# Mutating a nanobody against a putative plasmid stabilization protein

The target was a putative plasmid stabilization protein from Pseudomonadaceae.

Target sequence: MPQYRISNAARVDIVDILRLSQTQFGDQARQRYQALILAALQALADTPYRIGSHERGEVAPGLRSYHLSYSRQQAKHPHGTVKSPRHVVFYRVANDEVIEVVRLLHDAMDVQLHLADD

Starting nanobody: QVQLVESGGGSVQAGGSLRLSCAASGNTEIIFLMGWFRQGPGKEREGVASIAIELGFPYYTDSVKGRFTISQDNAKNTIYLQMNSLKPEDTAMYFCAGNNHIEISVSRPDVYDYWGRGTQVTVSS

Folding the sequences together gives this model.
Amino acid sequence: MPQYRISNAARVDIVDILRLSQTQFGDQARQRYQALILAALQALADTPYRIGSHERGEVAPGLRSYHLSYSRQQAKHPHGTVKSPRHVVFYRVANDEVIEVVRLLHDAMDVQLHLADD
Amino acid sequence: QVQLVESGGGSVQAGGSLRLSCAASGNTEIIFLMGWFRQGPGKEREGVASIAIELGFPYYTDSVKGRFTISQDNAKNTIYLQMNSLKPEDTAMYFCAGNNHIEISVSRPDVYDYWGRGTQVTVSS
């Protein structure tokens, strides 16, 4: 099975995203978004350069981005799918071919401000 | 300190089910990943399943995928391993493990900081 690592910054991002989803839209919304994030991370672990992945070397060396919207259909959940995902996975492919998840940021955020200092 | 205590092991016929539990106590807020390892007779210890605590992201080794389910109850600081469609090859000592590494390696961290004493699972033909 492909593997992935989650940095502390990315862990905090995911916790915050899921907490906000639960607070604003309830437990089922949280569960749907959690399933979406998991599907995206598994997809990137399986195929690190998949459709929807973009080089982001202008932000930081080796950085890639993947918008969660590309995993909507694979993340089906008994209570539906996330209709308008708003977050982007930022990651690198490490030397051992394992993806390292660096951040999950809202697509409206200025990535230079949040990723400028490695 | 963190203590991990497994329960739920036993003997079962092939095709049967068992549910393992691992209760964590002590300073559990520093644990970001928990999982199950097993060691069969004459074999090296191998990872079975893990779960990123709080996030709920599971990993399964290929030999158990579709048959085993890992889950968590964070209110009880407990993880579970539901083992269905058991095979004689699943016979092993099953260990609970926990990792306080703040970077979470889902699937194959070979270094875990805390270990239970294990619980025996025996699957007869």

All structures and binding outcomes here were computed, and none was checked by experiment. Numbering runs sequentially along each chain, not by an antibody scheme.

The site combined the target's N-terminal stretch, Met1 to Ile6, with a helical surface including Arg11, Ile14, Val15, Gln34, Ile37 and Leu38. The nanobody's CDR2 covered the helices, its CDR1 reached target Arg11, and its CDR3 lay against target Arg5 and Ile6. Each mutant was built from and compared with the best design so far, called the reference.

## Leu55Ile, Ser105Thr, Arg108Asp

In CDR2, Leu55 rested on target Arg11 and Ile14. In CDR3, Ser105 had no stable partner and Arg108 grazed target Gln3. This mutant was expected to be a weaker binder and was dropped. Thr105 hydrogen-bonded to target Gln3, which Asp108 left. Ile55 shifted to target Ile14 and Val15, and binder Glu54 moved its salt bridge from target Arg11 to Arg19. Releasing Arg11 may have been costly.

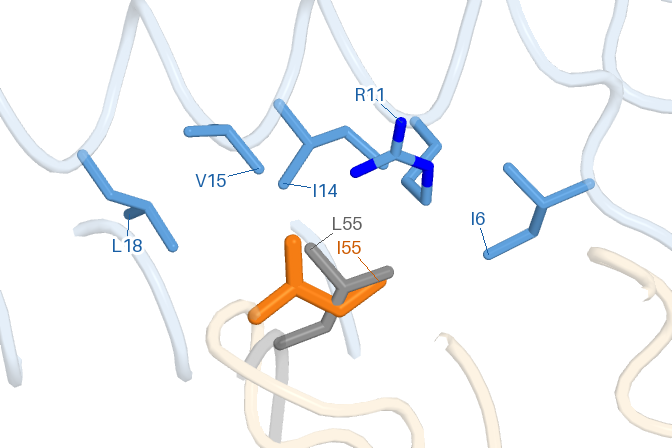
Leu55Ile, with the old side chain gray, the new one orange, and target Ile6, Arg11, Ile14, Val15 and Leu18 blue. Here and below, any dashes link polar atoms that lie close in one sampled model; a bond that most other predictions lack is treated as absent in the text.

## Ile102Gly, Glu103Tyr, Ile104Val

Within CDR3, Ile102 brushed target Ile6 and Asn8, Glu103 lay on target Arg5, and Ile104 on target Ile6. The result was expected to be a much stronger binder and became the reference. Tyr103 stayed on Arg5, while Gly102 and Val104 formed backbone-to-backbone hydrogen bonds with target Ile6 and Tyr4, respectively. Smaller side chains probably let the backbones pair like β-strands, though no mutation was tested alone.

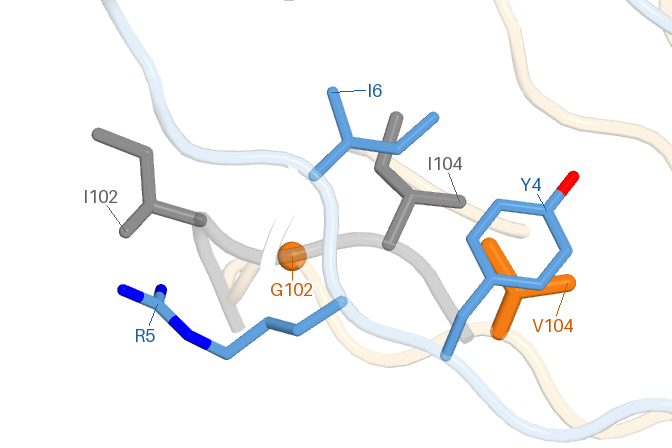
Ile104Val and Ile102Gly beside target Tyr4, Arg5 and Ile6, with the old binder laid onto the new pose.

## Glu54Gln, Ser105Gly, Arg108Lys

Glu54 formed a salt bridge with target Arg11, while Ser105 and Arg108 now both touched target Gln3. A much weaker binder was expected, so the reference stayed. Gln54 made only a neutral hydrogen bond to Arg11, Gly105 lost contact, and binder Tyr59 let go of target Tyr4 and Leu38. Losing the charge pair plausibly contributed.

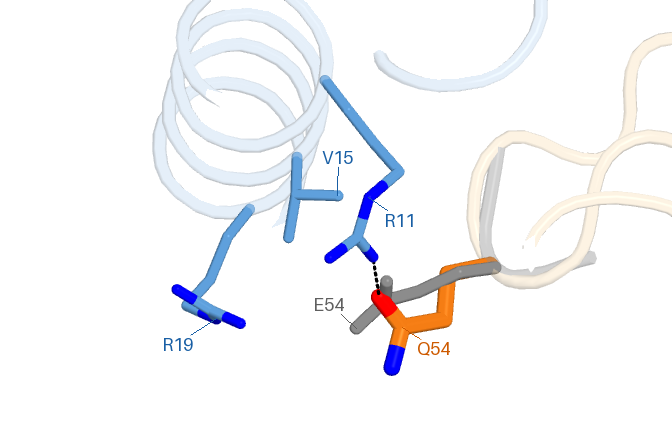
Glu54Gln near target Arg11, Val15 and Arg19.

## Pro58Lys, Asp110Ser

Pro58 in CDR2 only skimmed target Leu38, and Asp110 in CDR3 had no lasting contact. Expected to be a stronger binder, this mutant became the reference. Neither new residue gained a partner, but binder His101 added a backbone hydrogen bond to target Arg5, while binder Arg108 lost its hydrogen bond to target Gln3. These contacts did not clearly explain the gain.

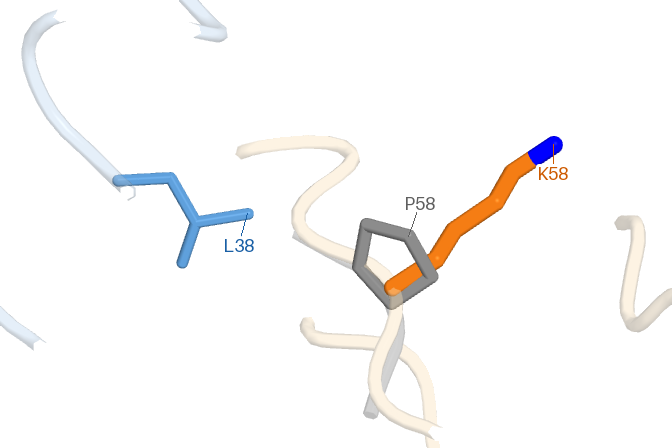
Pro58Lys beside target Leu38.

## Gly56Leu, Gly102Ala, Arg108Leu

Gly56 lightly touched target Gln34, Gly102 paired with target Ile6, and Arg108 leaned on target Gln3. The mutant was expected to be a far weaker binder and was discarded. Leu56 gained a backbone hydrogen bond to Gln34, Ala102 added packing against Ile6, and Leu108 stayed on Gln3. However, binder Phe57, Tyr59 and Ser105 lost target Ile14, Met1 and Gln3, respectively. Replacing the glycines may have displaced their neighbors.

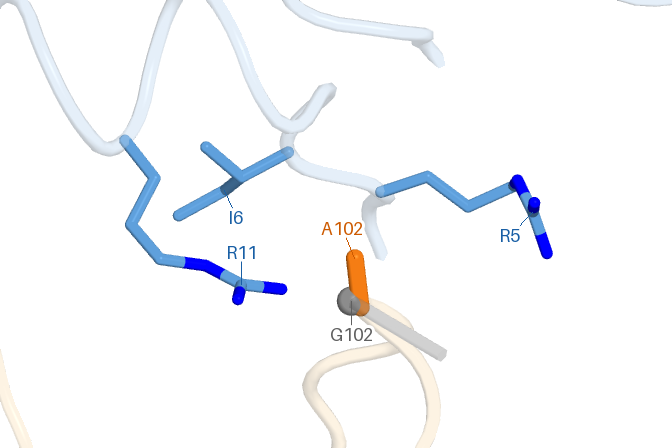
Gly102Ala near target Arg5, Ile6 and Arg11.

## Tyr59Trp, Val104Gly

Tyr59 in CDR2 touched target Met1 and Leu38 and hydrogen-bonded to target Tyr4, which Val104 also held. The pair was expected to give a much weaker binder and was not kept. No reliable pose emerged. Tryptophan may have been too bulky, and glycine offered no side chain to cover Tyr4.

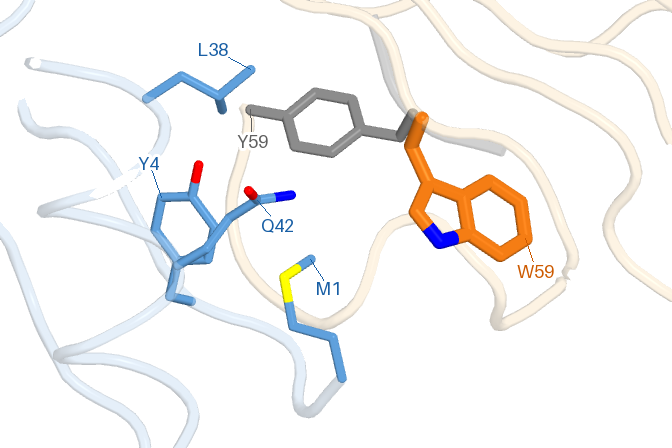
Tyr59Trp laid onto the earlier pose, near target Met1, Tyr4, Leu38 and Gln42.

## Leu55Gly, Tyr103Glu

Leu55 sat against target Arg11 and Ile14, and Tyr103 against target Arg5. A far weaker binder was expected, leaving the reference in place. The complex could not be modelled confidently. Removing leucine's nonpolar surface was a plausible cost, inseparable here from the return to glutamate at 103.

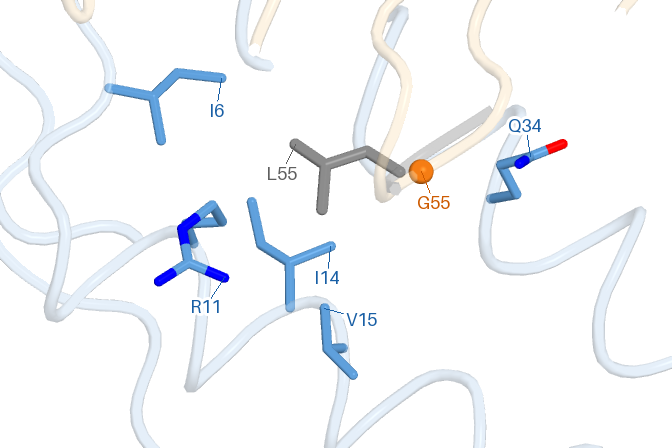
Leu55Gly laid onto the earlier pose, near target Arg11, Ile14 and Gln34.

## Val104Ile, Arg108Phe, Val111Asp

Val104 paired with target Tyr4, while Arg108 and, faintly, Val111 touched target Gln3. This combination was expected to be a weaker binder and was set aside. Ile104 kept the pairing and also reached target Ile6, and Asp111 remained marginal. Phe108 and binder Ser105 both lost Gln3, which perhaps outweighed the added packing.

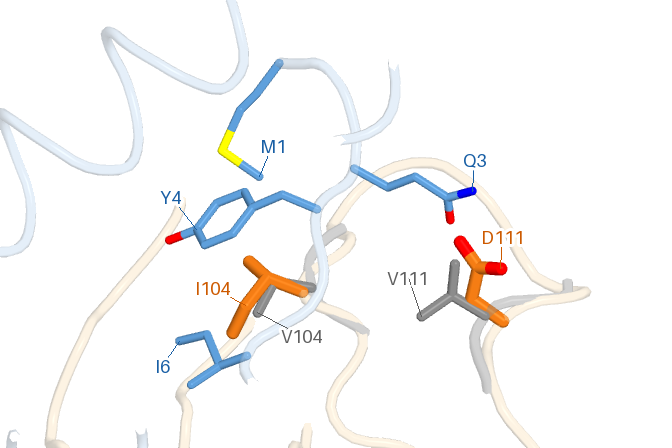
Val104Ile and Val111Asp with target Met1, Gln3, Tyr4 and Ile6.

## Gly56Ala, Phe57Tyr

Gly56 grazed target Gln34, and Phe57 nestled among target Ile14, Gln34, Ile37 and Leu38. The mutant, expected to be a much weaker binder, was dropped. Ala56 gained nothing. Tyr57 hydrogen-bonded to the Gln34 backbone but lost both isoleucines, suggesting that its hydroxyl suited this nonpolar pocket poorly.

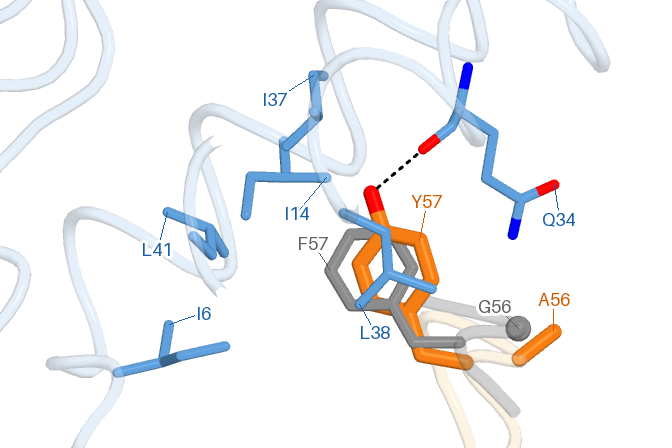
Phe57Tyr and Gly56Ala near target Ile14, Gln34, Ile37 and Leu38.

## Leu55Tyr, Ser105Tyr

Tyrosines replaced Leu55, which covered target Arg11 and Ile14, and Ser105, which touched target Gln3. They were expected to produce a far weaker binder and were not retained. The pose was uncertain, but either ring might have crowded a space fitted to a smaller residue.

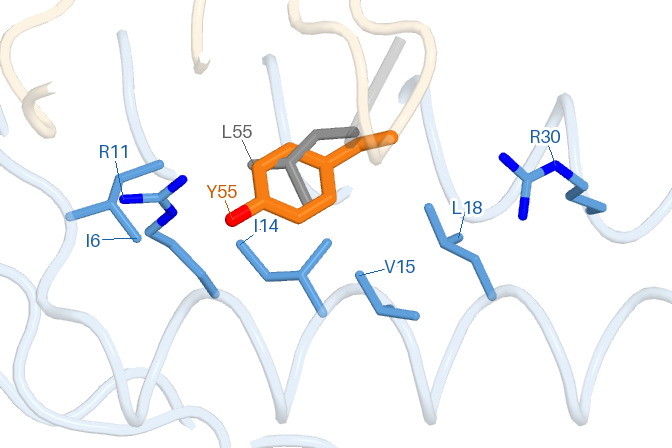
Leu55Tyr near target Arg11, Ile14, Val15 and Leu18.

## Leu55His, Phe57Trp, Val104Ile

Leu55 and Phe57 shared target Ile14, while Val104 lay on target Tyr4. The expectation was a much weaker binder, and the reference held. No dependable contacts could be read. Histidine's polarity and tryptophan's bulk may both have disturbed the fit against the helices.

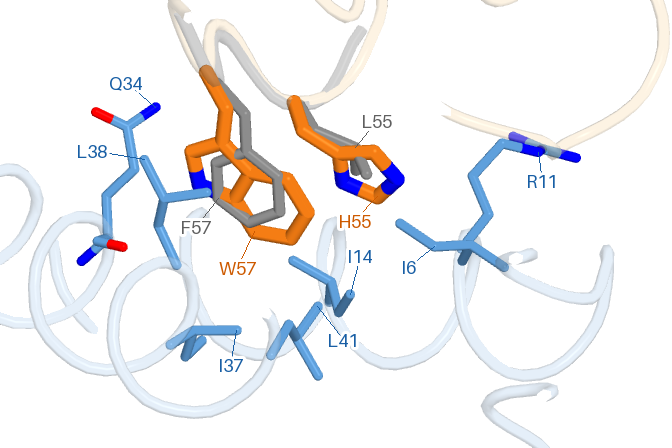
Phe57Trp and Leu55His laid onto the earlier pose, near target Arg11, Ile14, Ile37 and Leu38.

## Tyr59Phe, Gly102Ser, Arg108Lys

Tyr59 hydrogen-bonded to target Tyr4, Gly102 paired with target Ile6, and Arg108 touched target Gln3. This mutant was expected to be a weaker binder and went no further. Phe59, lacking the hydroxyl, kept target Leu38 but lost target Tyr4 and Met1. Ser102 added hydrogen bonds to target Arg5 and Ile6, yet binder His101 lost its own to Arg5, and Lys108 scarcely reached Gln3. The new bonds apparently did not repay the losses.

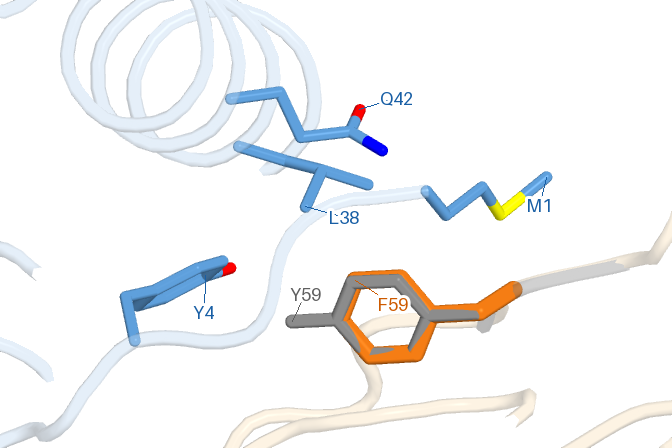
Tyr59Phe with target Met1, Tyr4, Leu38 and Gln42.

## Phe32Leu, Phe57Leu, Tyr103Arg

Phe32 in CDR1 covered target Ile6 and Arg11, Phe57 filled the helical pocket, and Tyr103 lay along target Arg5. Replacing these rings was expected to make a much weaker binder, so all three stayed. The mutant had no trustworthy pose. The smaller leucines may have left gaps where the phenylalanines had been.

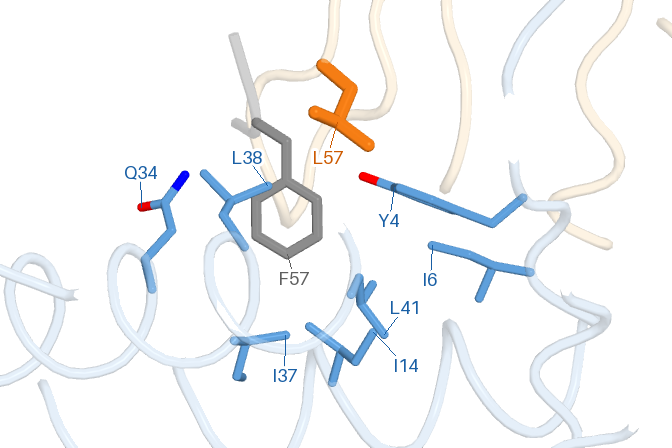
Phe57Leu among target Ile14, Gln34, Ile37 and Leu38.

## Tyr59Met, Val104Lys, Val111Phe

Tyr59 and Val104 both engaged target Tyr4, while Val111 brushed target Gln3. Expected to be a far weaker binder, the mutant was discarded. Its placement was unresolved. Losing tyrosine's hydroxyl and bringing a charge into valine's nonpolar contact could each have loosened the hold on Tyr4.

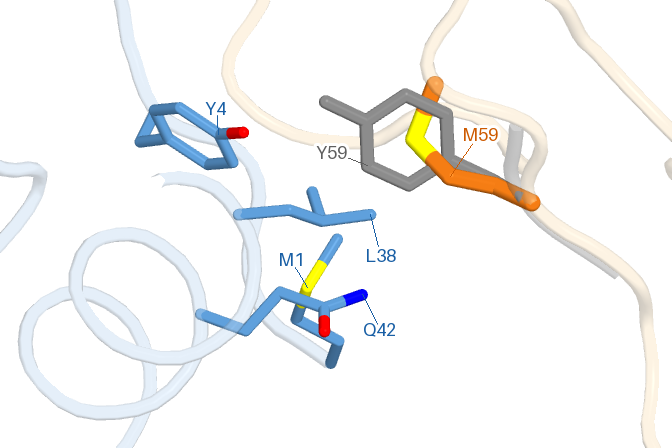
Tyr59Met laid onto the earlier pose, near target Met1, Tyr4, Leu38 and Gln42.

## His101Asn, Tyr103Arg, Arg108Asn

His101 and Tyr103 contacted target Arg5, and Arg108 met target Gln3. The mutant was expected to bind about as well as the reference, which was retained. Asn101 kept the backbone hydrogen bond, while Asn108 only grazed Gln3. Arg103 still lay against Arg5 despite their like charges and hydrogen-bonded to Gln3, suggesting that a ring was not essential there.

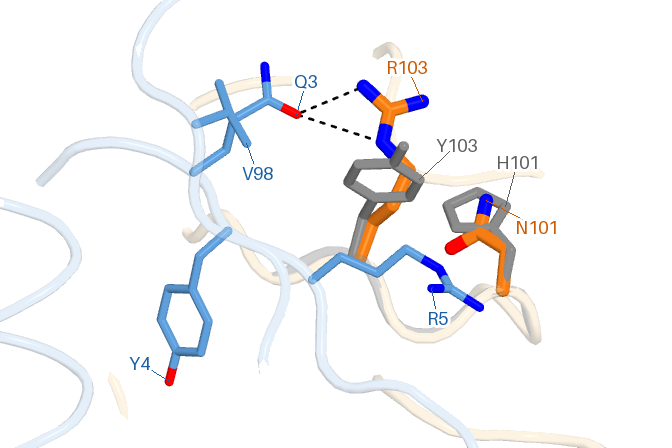
Tyr103Arg and His101Asn with target Gln3, Tyr4, Arg5 and Val98.

## Ile30Ser, His101Asn, Pro109Ala

Ile30 in CDR1 and Pro109 in CDR3 had no stable partners, and His101 bonded through its backbone to target Arg5. Expected binding was essentially unchanged, and the mutations were not adopted. Asn101 preserved that bond, probably because it needed no particular side chain. Ser30 and Ala109 stayed free, and binder Arg108 regained its hydrogen bond to target Gln3.

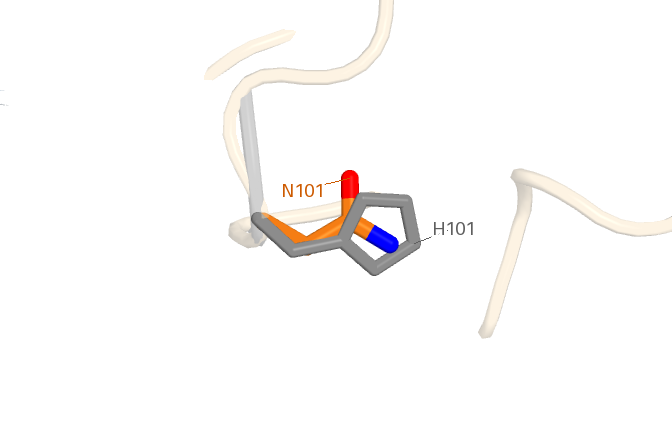
His101Asn, with no target residue close enough to draw.

## Arg108Lys, Val111Ala

Arg108 rested on target Gln3, which Val111 just reached. A binder of similar strength was expected, so the reference remained. Both new residues merely skimmed Gln3, while binder Tyr103 and Val104 picked up target Gln3 and Ile6, respectively. This edge of the interface seemed to tolerate modest changes.

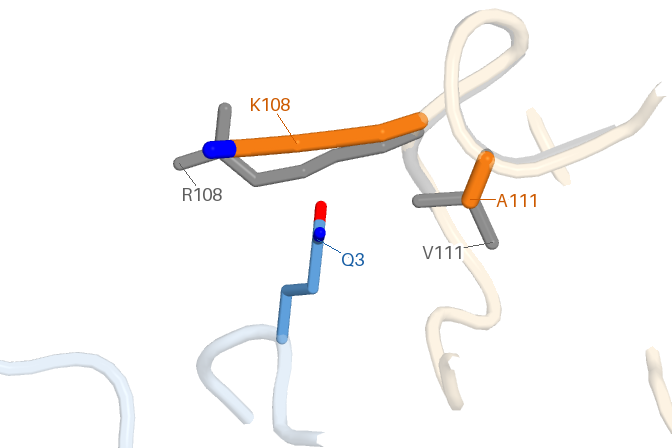
Arg108Lys and Val111Ala beside target Gln3.

## Phe32Glu, Phe57Val, Tyr59Phe

Phe32 lay on target Ile6 and Arg11, Phe57 occupied the helical pocket, and Tyr59 bonded to target Tyr4. This mutant was expected to be a much weaker binder and was dropped. No convincing pose was found. A charge beside Ile6, an underfilled pocket and a missing hydroxyl were all possible causes.

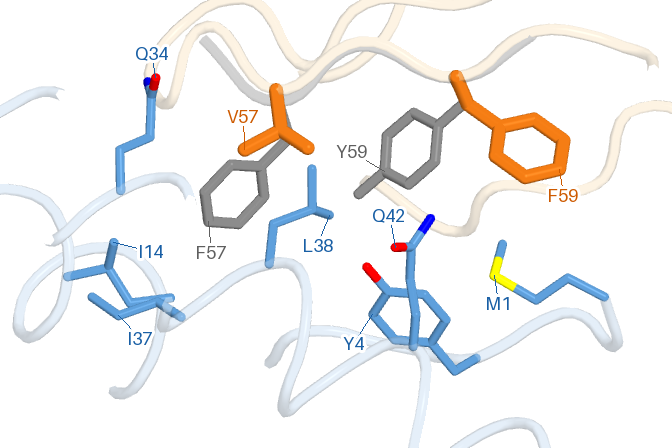
Phe57Val and Tyr59Phe laid onto the earlier pose, near target Tyr4, Ile14, Ile37 and Leu38.

## The final design and what the target favored

The best design carried Pro58Lys, Ile102Gly, Glu103Tyr, Ile104Val and Asp110Ser. It had a confidently modelled interface and was expected to be a much stronger binder than the starting nanobody.

Final sequence: QVQLVESGGGSVQAGGSLRLSCAASGNTEIIFLMGWFRQGPGKEREGVASIAIELGFKYYTDSVKGRFTISQDNAKNTIYLQMNSLKPEDTAMYFCAGNNHGYVSVSRPSVYDYWGRGTQVTVSS

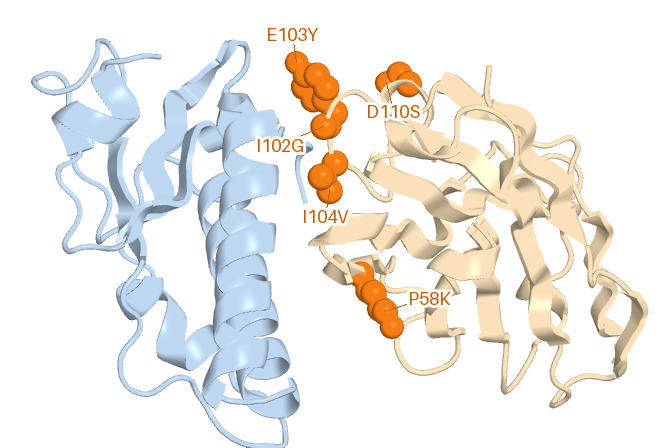
The final complex, with the target pale blue, the binder pale orange and the mutated side chains as orange spheres.

Because mutations always came in groups, preferences at single positions remained inferences. Against the helices, the predictions favored acidic Glu54 facing target Arg11 and a nonpolar cluster of binder Phe32, Leu55 and Phe57, the last seated among target Ile14, Ile37 and Leu38. Binder Tyr59 supplied both a ring for target Leu38 and a hydroxyl for target Tyr4.

Along the target's N-terminal stretch, they favored backbone pairing with CDR3, using glycine at 102 and compact valine at 104. Position 103 accepted tyrosine or arginine against target Arg5, and small Ser105 sat against target Gln3. Lys58 and Ser110 helped as a pair for unclear reasons, while binder positions 30, 101, 108, 109 and 111 allowed some variation.

The predictions argued against neutralizing binder Glu54, resizing or adding polarity to the nonpolar cluster, replacing Tyr59, or putting side chains on Gly56 and Gly102. They favored keeping the close packing and backbone pairing over trading either for extra side-chain hydrogen bonds.